# A three-helix minibinder on a cAMP-binding domain

The starting design is a 72-residue minibinder with three helices and a short tail. It sits against a cAMP-binding domain, of the kind found in CRP and protein kinase regulatory subunits, from Variovorax sp. YR216.

Target: MTTEPVLLHGIRAALTSNPWFARLPEPVRADVVSRVRVRMLSEGEWAFCREEMPDGVYAVLEGILRVSSVTLDGRETLLDFYGSGTWCGEVALLAGQRRFFGAQACGNAVLAHVPAADFEALMAKWPVFSRALLQLEAERLSLVLGALETYSSRTTKQRLAMRLLLLARDHGLEVERGIAIGLELSHETLARLTGSTRQRVNNILNAWKRAGLVEHHYGRVLLLDKAAVEKIAQL

Starting design: MEEFFERLKEIVRKHLEKLKKMLDNGEGVTSDDVKEFFRKLVSELRKLKDDNDTDFDKILKYLLKILFSGRN

Predicted complex (target, then binder):
Amino acid sequence: MTTEPVLLHGIRAALTSNPWFARLPEPVRADVVSRVRVRMLSEGEWAFCREEMPDGVYAVLEGILRVSSVTLDGRETLLDFYGSGTWCGEVALLAGQRRFFGAQACGNAVLAHVPAADFEALMAKWPVFSRALLQLEAERLSLVLGALETYSSRTTKQRLAMRLLLLARDHGLEVERGIAIGLELSHETLARLTGSTRQRVNNILNAWKRAGLVEHHYGRVLLLDKAAVEKIAQL
Amino acid sequence: MEEFFERLKEIVRKHLEKLKKMLDNGEGVTSDDVKEFFRKLVSELRKLKDDNDTDFDKILKYLLKILFSGRN
């Protein structure tokens, strides 16, 4: 794998779209970029698998990773989709633990890989990098705590609304009529994302289509009335 | 089910408080301090038993994904 000057600019641009990375001092950002190794994945290839020892930290430069885990009884649990600018894998590495979930390419994907030794070197060299990781985790724990405090009161309708809003934020493209979510979101996929049945999701989406809140065609979702969906999610 | 979520909230709250104290101190945050924090957090999360209710298990894993991914 070779890294060219044009590719390095693209790597920096994709990584800087993440606020956590953008807040780092320029010398730290440059050092991180200098340690990136590019990995190219084809449809279905795994960036990493659940229960593997971490080989480093990853960020998505281009494409989509499907994030999943497997329950004890062998069922797949779909957790999320990672798009450009998403960093992942640092917590398991830092904790000295096996991966908690796997990440698999949807179509072609291009990843930035920071090998484990280089990630360790960055923390040792730059105290501000170590501090930024703690700040990132504080932000995440605050979000998780807030979500946990309200979780038990949410209906399937509320969970679906919340998931569509998050997917629109992370994978949406503004178009004339609303926000087009750039992911394949079949009824089955949406059921797995909300912990519900395909039939219940279908019933909810049909009601929302009749009300002019969304369109759902060939597995693609267009969010027509964001404010109305936010009200359903009770945001 | 409620007991599981209360235990998870307690762990998250405890570690959030610890992080705030580390960040407020400002001095001496080393790479070893960071790794020790993550080790203890993950150790406590792994001690939680899985809920056999697959709907809650999926949502729990989504919440844990927020904790363990590079996404804001």

Binder helix 1 follows the target's helical stretch from R131 to Y151. Helix 2 covers target V91, L94, A95 and F100, while helix 3 and the tail reach target L79, D80, R140 and V144.

All structures and changes in binding described here are computed predictions, with no measurement to confirm them. Each variant is compared with the parent, the best design up to that point, and substitutions always refer to the binder.

## Contacts around the three helices

The first variant combines F68M and S69G. F68, in helix 3, rests on target V91 and F100, while S69, in the tail, touches target Y82 and hydrogen-bonds through its backbone to R140. The modelled interface holds level, and the parent stays. M68 keeps target V91 and exchanges F100 for F101, while G69 only brushes its neighbours. A flexible hydrophobic side chain apparently can replace the ring.

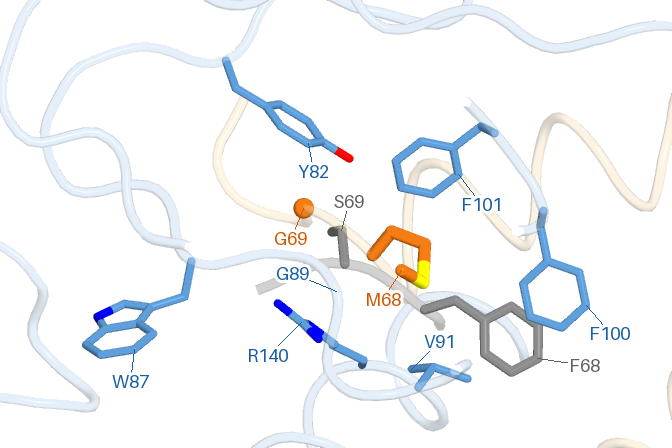
F68M and S69G near target V91, F100, F101 and R140, with old side chains gray, new ones orange and target residues blue. These views use one predicted model apiece and draw its polar contacts as dashes; the description keeps to bonds found in a majority of the models.

V34G removes a helix 2 side chain lying on target S130 and L134, and K61R alters a helix 3 contact with target T77. The pair is predicted to be harmless but is not kept. G34 makes no lasting contact, R61 moves to target L79, and the binder shifts. Binder V29 gains contacts with target L94, M123 and S130, which may offset the missing valine.

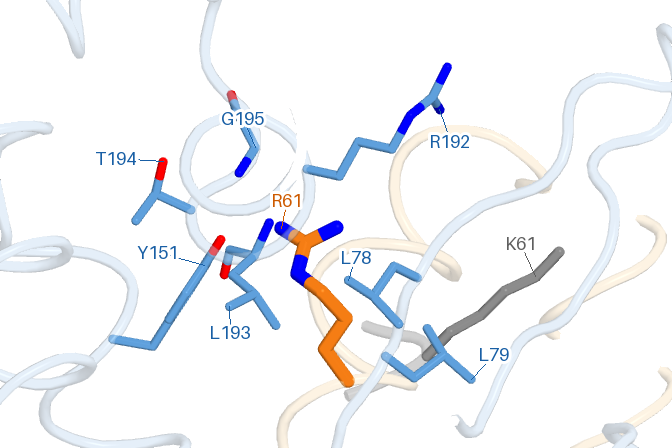
K61R near target L78, L79 and Y151.

Next come K9I, at a helix 1 lysine lying across target L145, L148 and E149, and L41V, at a helix 2 position without steady target contact. The modelled interface is essentially unchanged, so the parent remains. In a shifted pose, I9 retains target L148 and E149, and V41 stays clear. Position 9 seems not to require a charge.

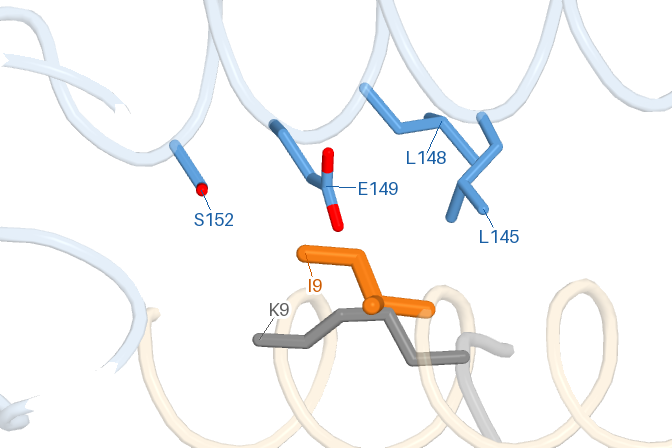
K9I beside target L145, L148 and E149.

M22A shortens a helix 1 residue touching target L134, while Y62Q replaces a helix 3 ring that only grazes target L79. These are predicted to be harmless, and neither is retained. A22 and Q62 make only glancing contacts. Other binder residues also cover target L134, perhaps making the methionine dispensable.

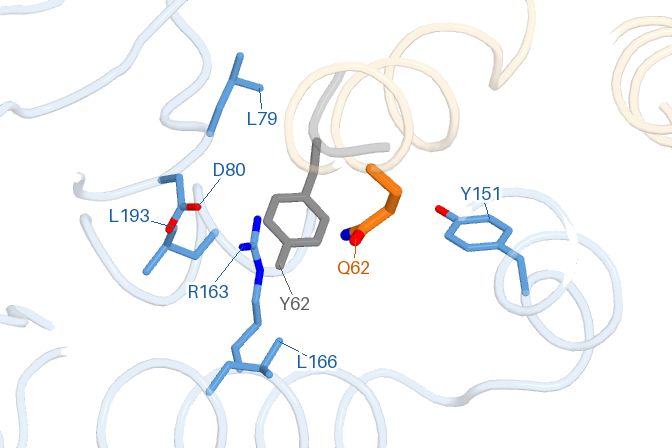
Y62Q near target L79, Y151, R163 and L193.

## Helix 3, the tail and the helix 1 face

I59E puts an acid where helix 3 meets target Y151. It comes with R71L, at a tail arginine that forms salt bridges with target D80 and D170 but also lies near target R169. The modelled interface improves, and this variant becomes the parent. The pose shifts: E59 pairs with target R159, L71 barely reaches target E90 and R140, and binder L41 meets target E137. The new charge pair or relief from repulsion could contribute, but the two substitutions cannot be separated.

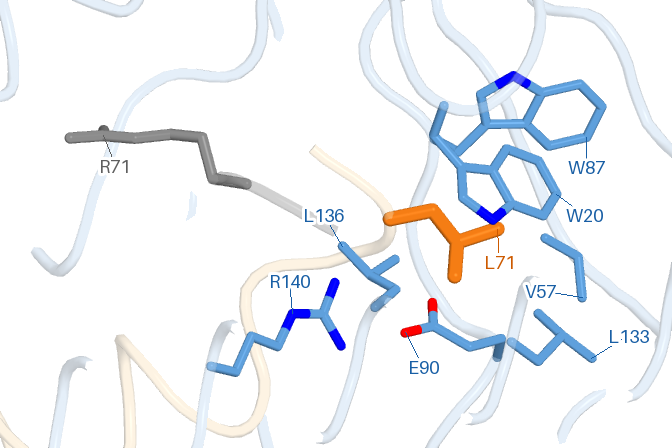
R71L near target W87, E90 and R140, with the old binder laid onto the new pose.

K9R and F68W enlarge two contact residues, the lysine on target L145, L148 and E149 and the phenylalanine now on target F100 and F101. The modelled interface neither gains nor loses, and the parent stands. R9 forms a salt bridge with target E149 but leaves both leucines, possibly an even trade. W68 meets the same two rings, suggesting room for different hydrophobic shapes.

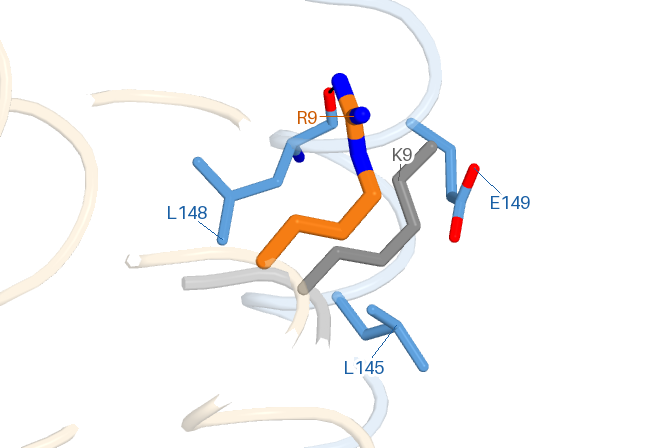
K9R beside target L145, L148 and E149.

V12W adds bulk where helix 1 lies on target L141 and L145, and K65R changes a helix 3 contact with target L79. The combination is predicted to be harmful and is dropped. W12 spreads onto target V144 and L148, while R65 hydrogen-bonds to the backbone of target L79 but approaches target R163. Crowding between helices or charge repulsion might outweigh the added contacts.

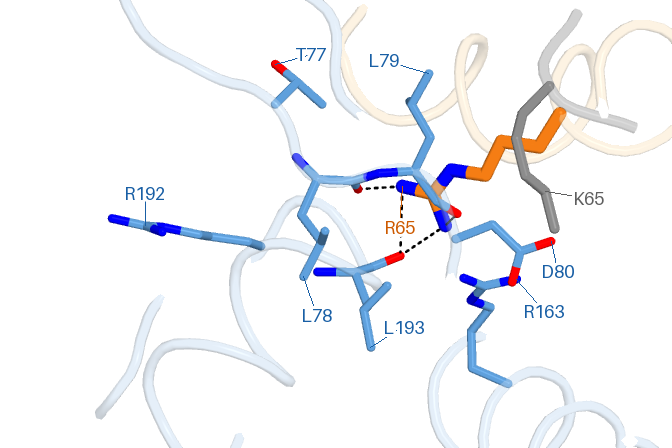
K65R near target L79, D80 and R163.

F5K removes a helix 1 ring from target Y151, alongside Y62Q, whose tyrosine now leans on target R163. The pair is predicted to be harmless, leaving the parent in place. K5 makes no steady contact, whereas Q62 hydrogen-bonds to the backbone of target R192 and L193. Either the F5 contact matters little or the new bonds compensate.

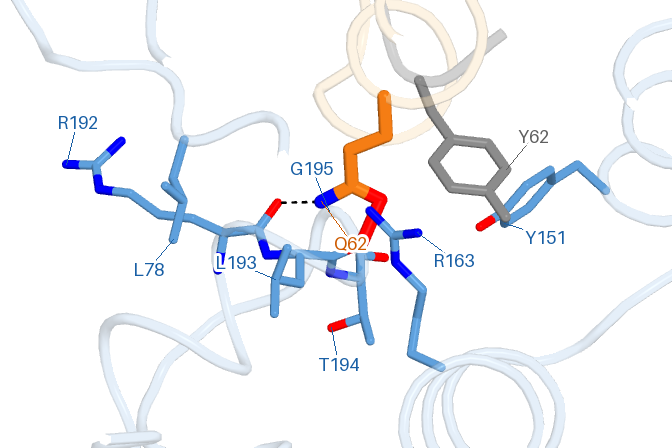
Y62Q near target R163, R192, L193 and T194.

L67Y replaces a helix 3 leucine on target V144, and G70D a tail glycine whose backbone bonds to target R140. The modelled interface stays about even, and neither substitution is adopted. Y67 touches target V91 and L141 and hydrogen-bonds to E137 and R140, while D70 scarcely meets R140. Gains at one position may balance losses at the other.

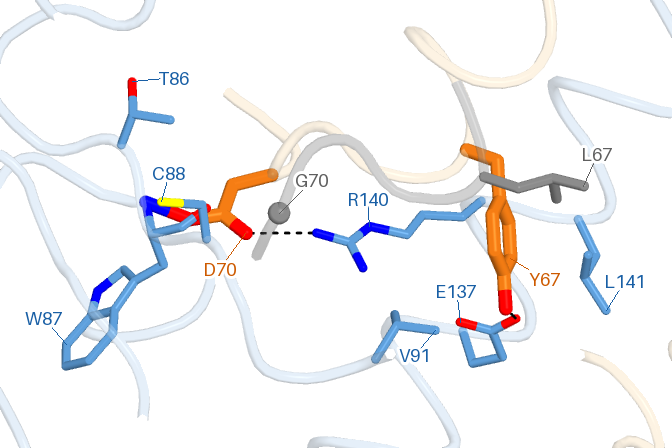
L67Y and G70D near target V91, E137, R140 and L141.

E2D and K61R alter two residues with no steady target contact in this parent. They are predicted to be harmless and are not carried forward. D2 remains free, and R61 settles on target L79 as binder K65 leaves it. One long basic side chain seems simply to stand in for another.

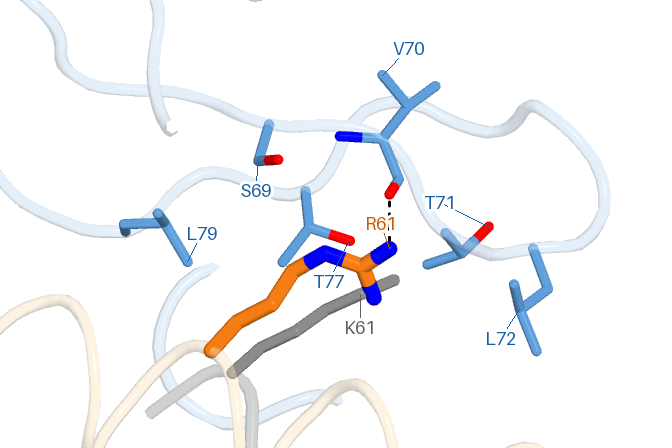
K61R near target T71, T77 and L79.

E2Y changes the same free position, together with L19K, at a helix 1 leucine set against target L134, E137 and A138. The modelled interface deteriorates sharply, and the variant is discarded. Y2 makes no steady contact. K19 keeps the leucine's neighbours, adds target L141 and hydrogen-bonds to the backbone of E137, but forms no salt bridge. Burying a charge on this largely nonpolar surface is the likely cost, although L19K is not tested alone.

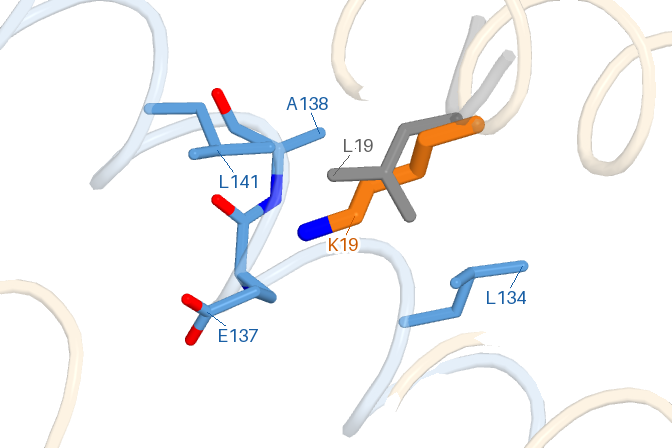
L19K among target L134, E137, A138 and L141.

## The helix 2 edge and the surface around target D80

K9R, at the lysine on target L145, L148 and E149, is now paired with S31P, where the start of helix 2 touches target M123. The pair is predicted to be helpful and defines the new parent. R9 lies on target L145 and E149, near R200. P31 keeps target M123, binder V34 gains target L94, and the E59 salt bridge disappears. These contacts do not clearly explain the gain. Proline often suits a helix's first turn and may steady it, but its effect is not isolated.

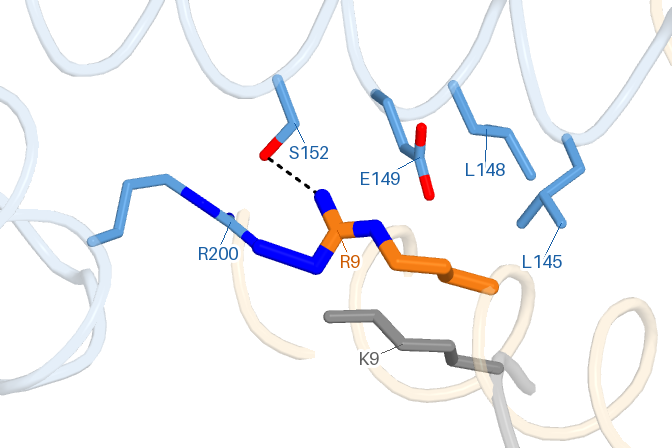
K9R near target L145, E149 and R200.

Y62W enlarges a residue that currently has no steady target contact, while S69G removes a serine hydrogen-bonded to target Y82. The modelled interface improves, and both substitutions are carried forward. W62 lies against target D80, binder K65 gains target V67 and F101, and G69 skims the surface around target E90. The larger ring may help seat helix 3, and glycine may let the tail relax. S69G brought no gain alongside F68M, so its value may depend on context.

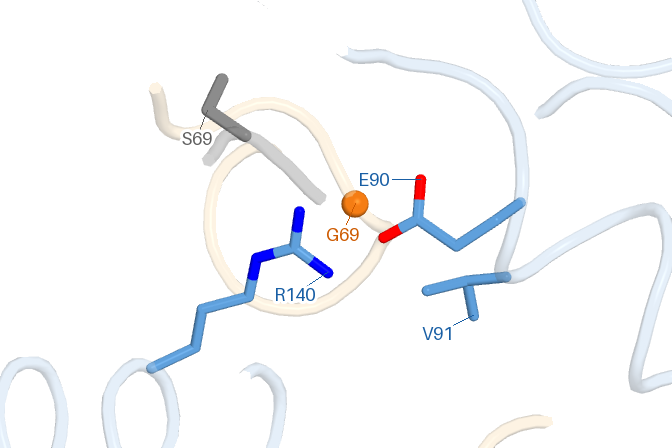
S69G near target E90, V91 and R140, with the old binder laid onto the new pose.

W62R replaces the ring on target D80, and L71P changes a residue whose backbone now bonds to target R140. This variant is predicted to be harmful and is set aside. R62 only grazes target L166, P71 loses the hydrogen bond, and binder K65 leaves target V67 and F101. Lost packing and a constrained tail are both plausible causes.

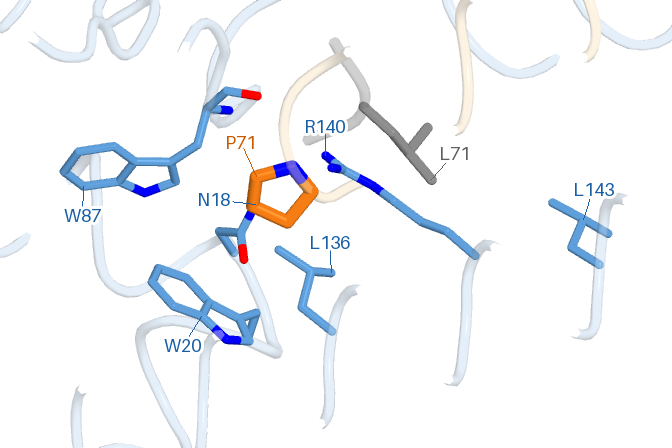
L71P near target W87, R140 and L143.

W62R, again at the target D80 contact, is combined with I66V, at a helix 3 residue covering target R140, L143 and V144. The modelled interface deteriorates, so the parent is retained. R62 bonds to the backbone of target L193 but sits beside positively charged R163, and V66 loses target L143. Both W62R variants give up the tryptophan's contact with target D80 and binder K65's with target V67, suggesting a shared cause, though each carries a second substitution.

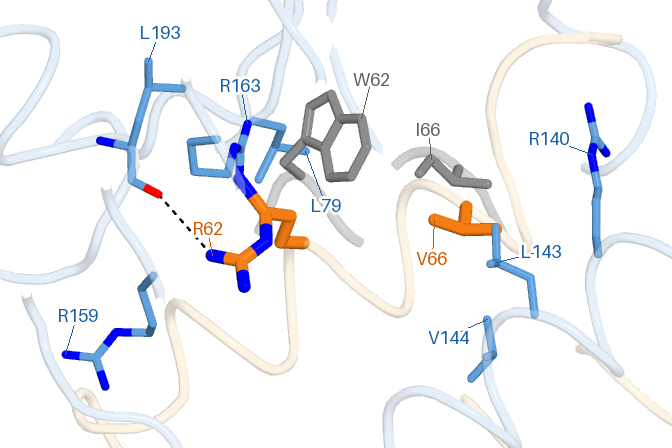
W62R and I66V near target R140, L143, V144, R163 and L193.

## The assembled interface

The best design carries K9R, S31P, I59E, Y62W, S69G and R71L. Its modelled interface is greatly improved over the start and is predicted with confidence.

Final design: MEEFFERLREIVRKHLEKLKKMLDNGEGVTPDDVKEFFRKLVSELRKLKDDNDTDFDKELKWLLKILFGGLN

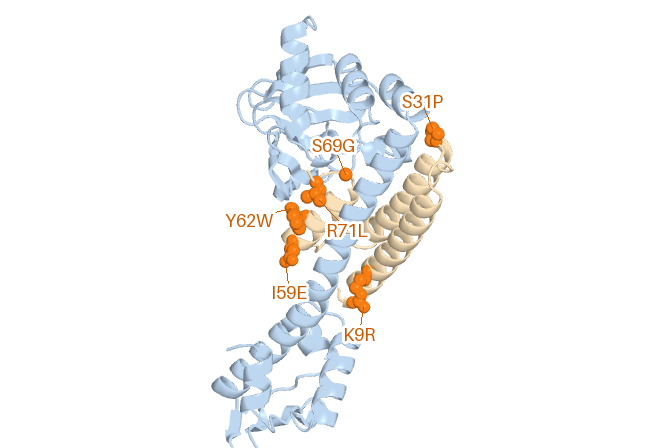
The final complex, with the target pale blue, the binder pale orange and side chains that differ from the start as orange spheres.

The predictions favor a nonpolar face along the target's helical stretch from L134 to L148, supplied by binder V12, L16, L19 and L23, with L63, I66 and L67 converging on target V144. Binder F38, V42 and F68 cover the neighbouring patch of target V91, A95 and F100. At the edges, binder K35 pairs with target E120 and K65 with target D80. Several of these positions were never varied, so their roles rest on the models alone.

The favored combinations place proline at binder position 31, arginine at 9, glutamate at 59, tryptophan at 62, and glycine and leucine at tail positions 69 and 71. Positions 9 and 61 appear tolerant, and 68 accepts several large hydrophobic side chains.

Above all, the predictions argue against a buried charge at binder position 19. With each substitution tested only in a pair, they also caution against tryptophan at 12, arginine at 62 or 65 near target R163, a smaller side chain at 66, and proline at 71.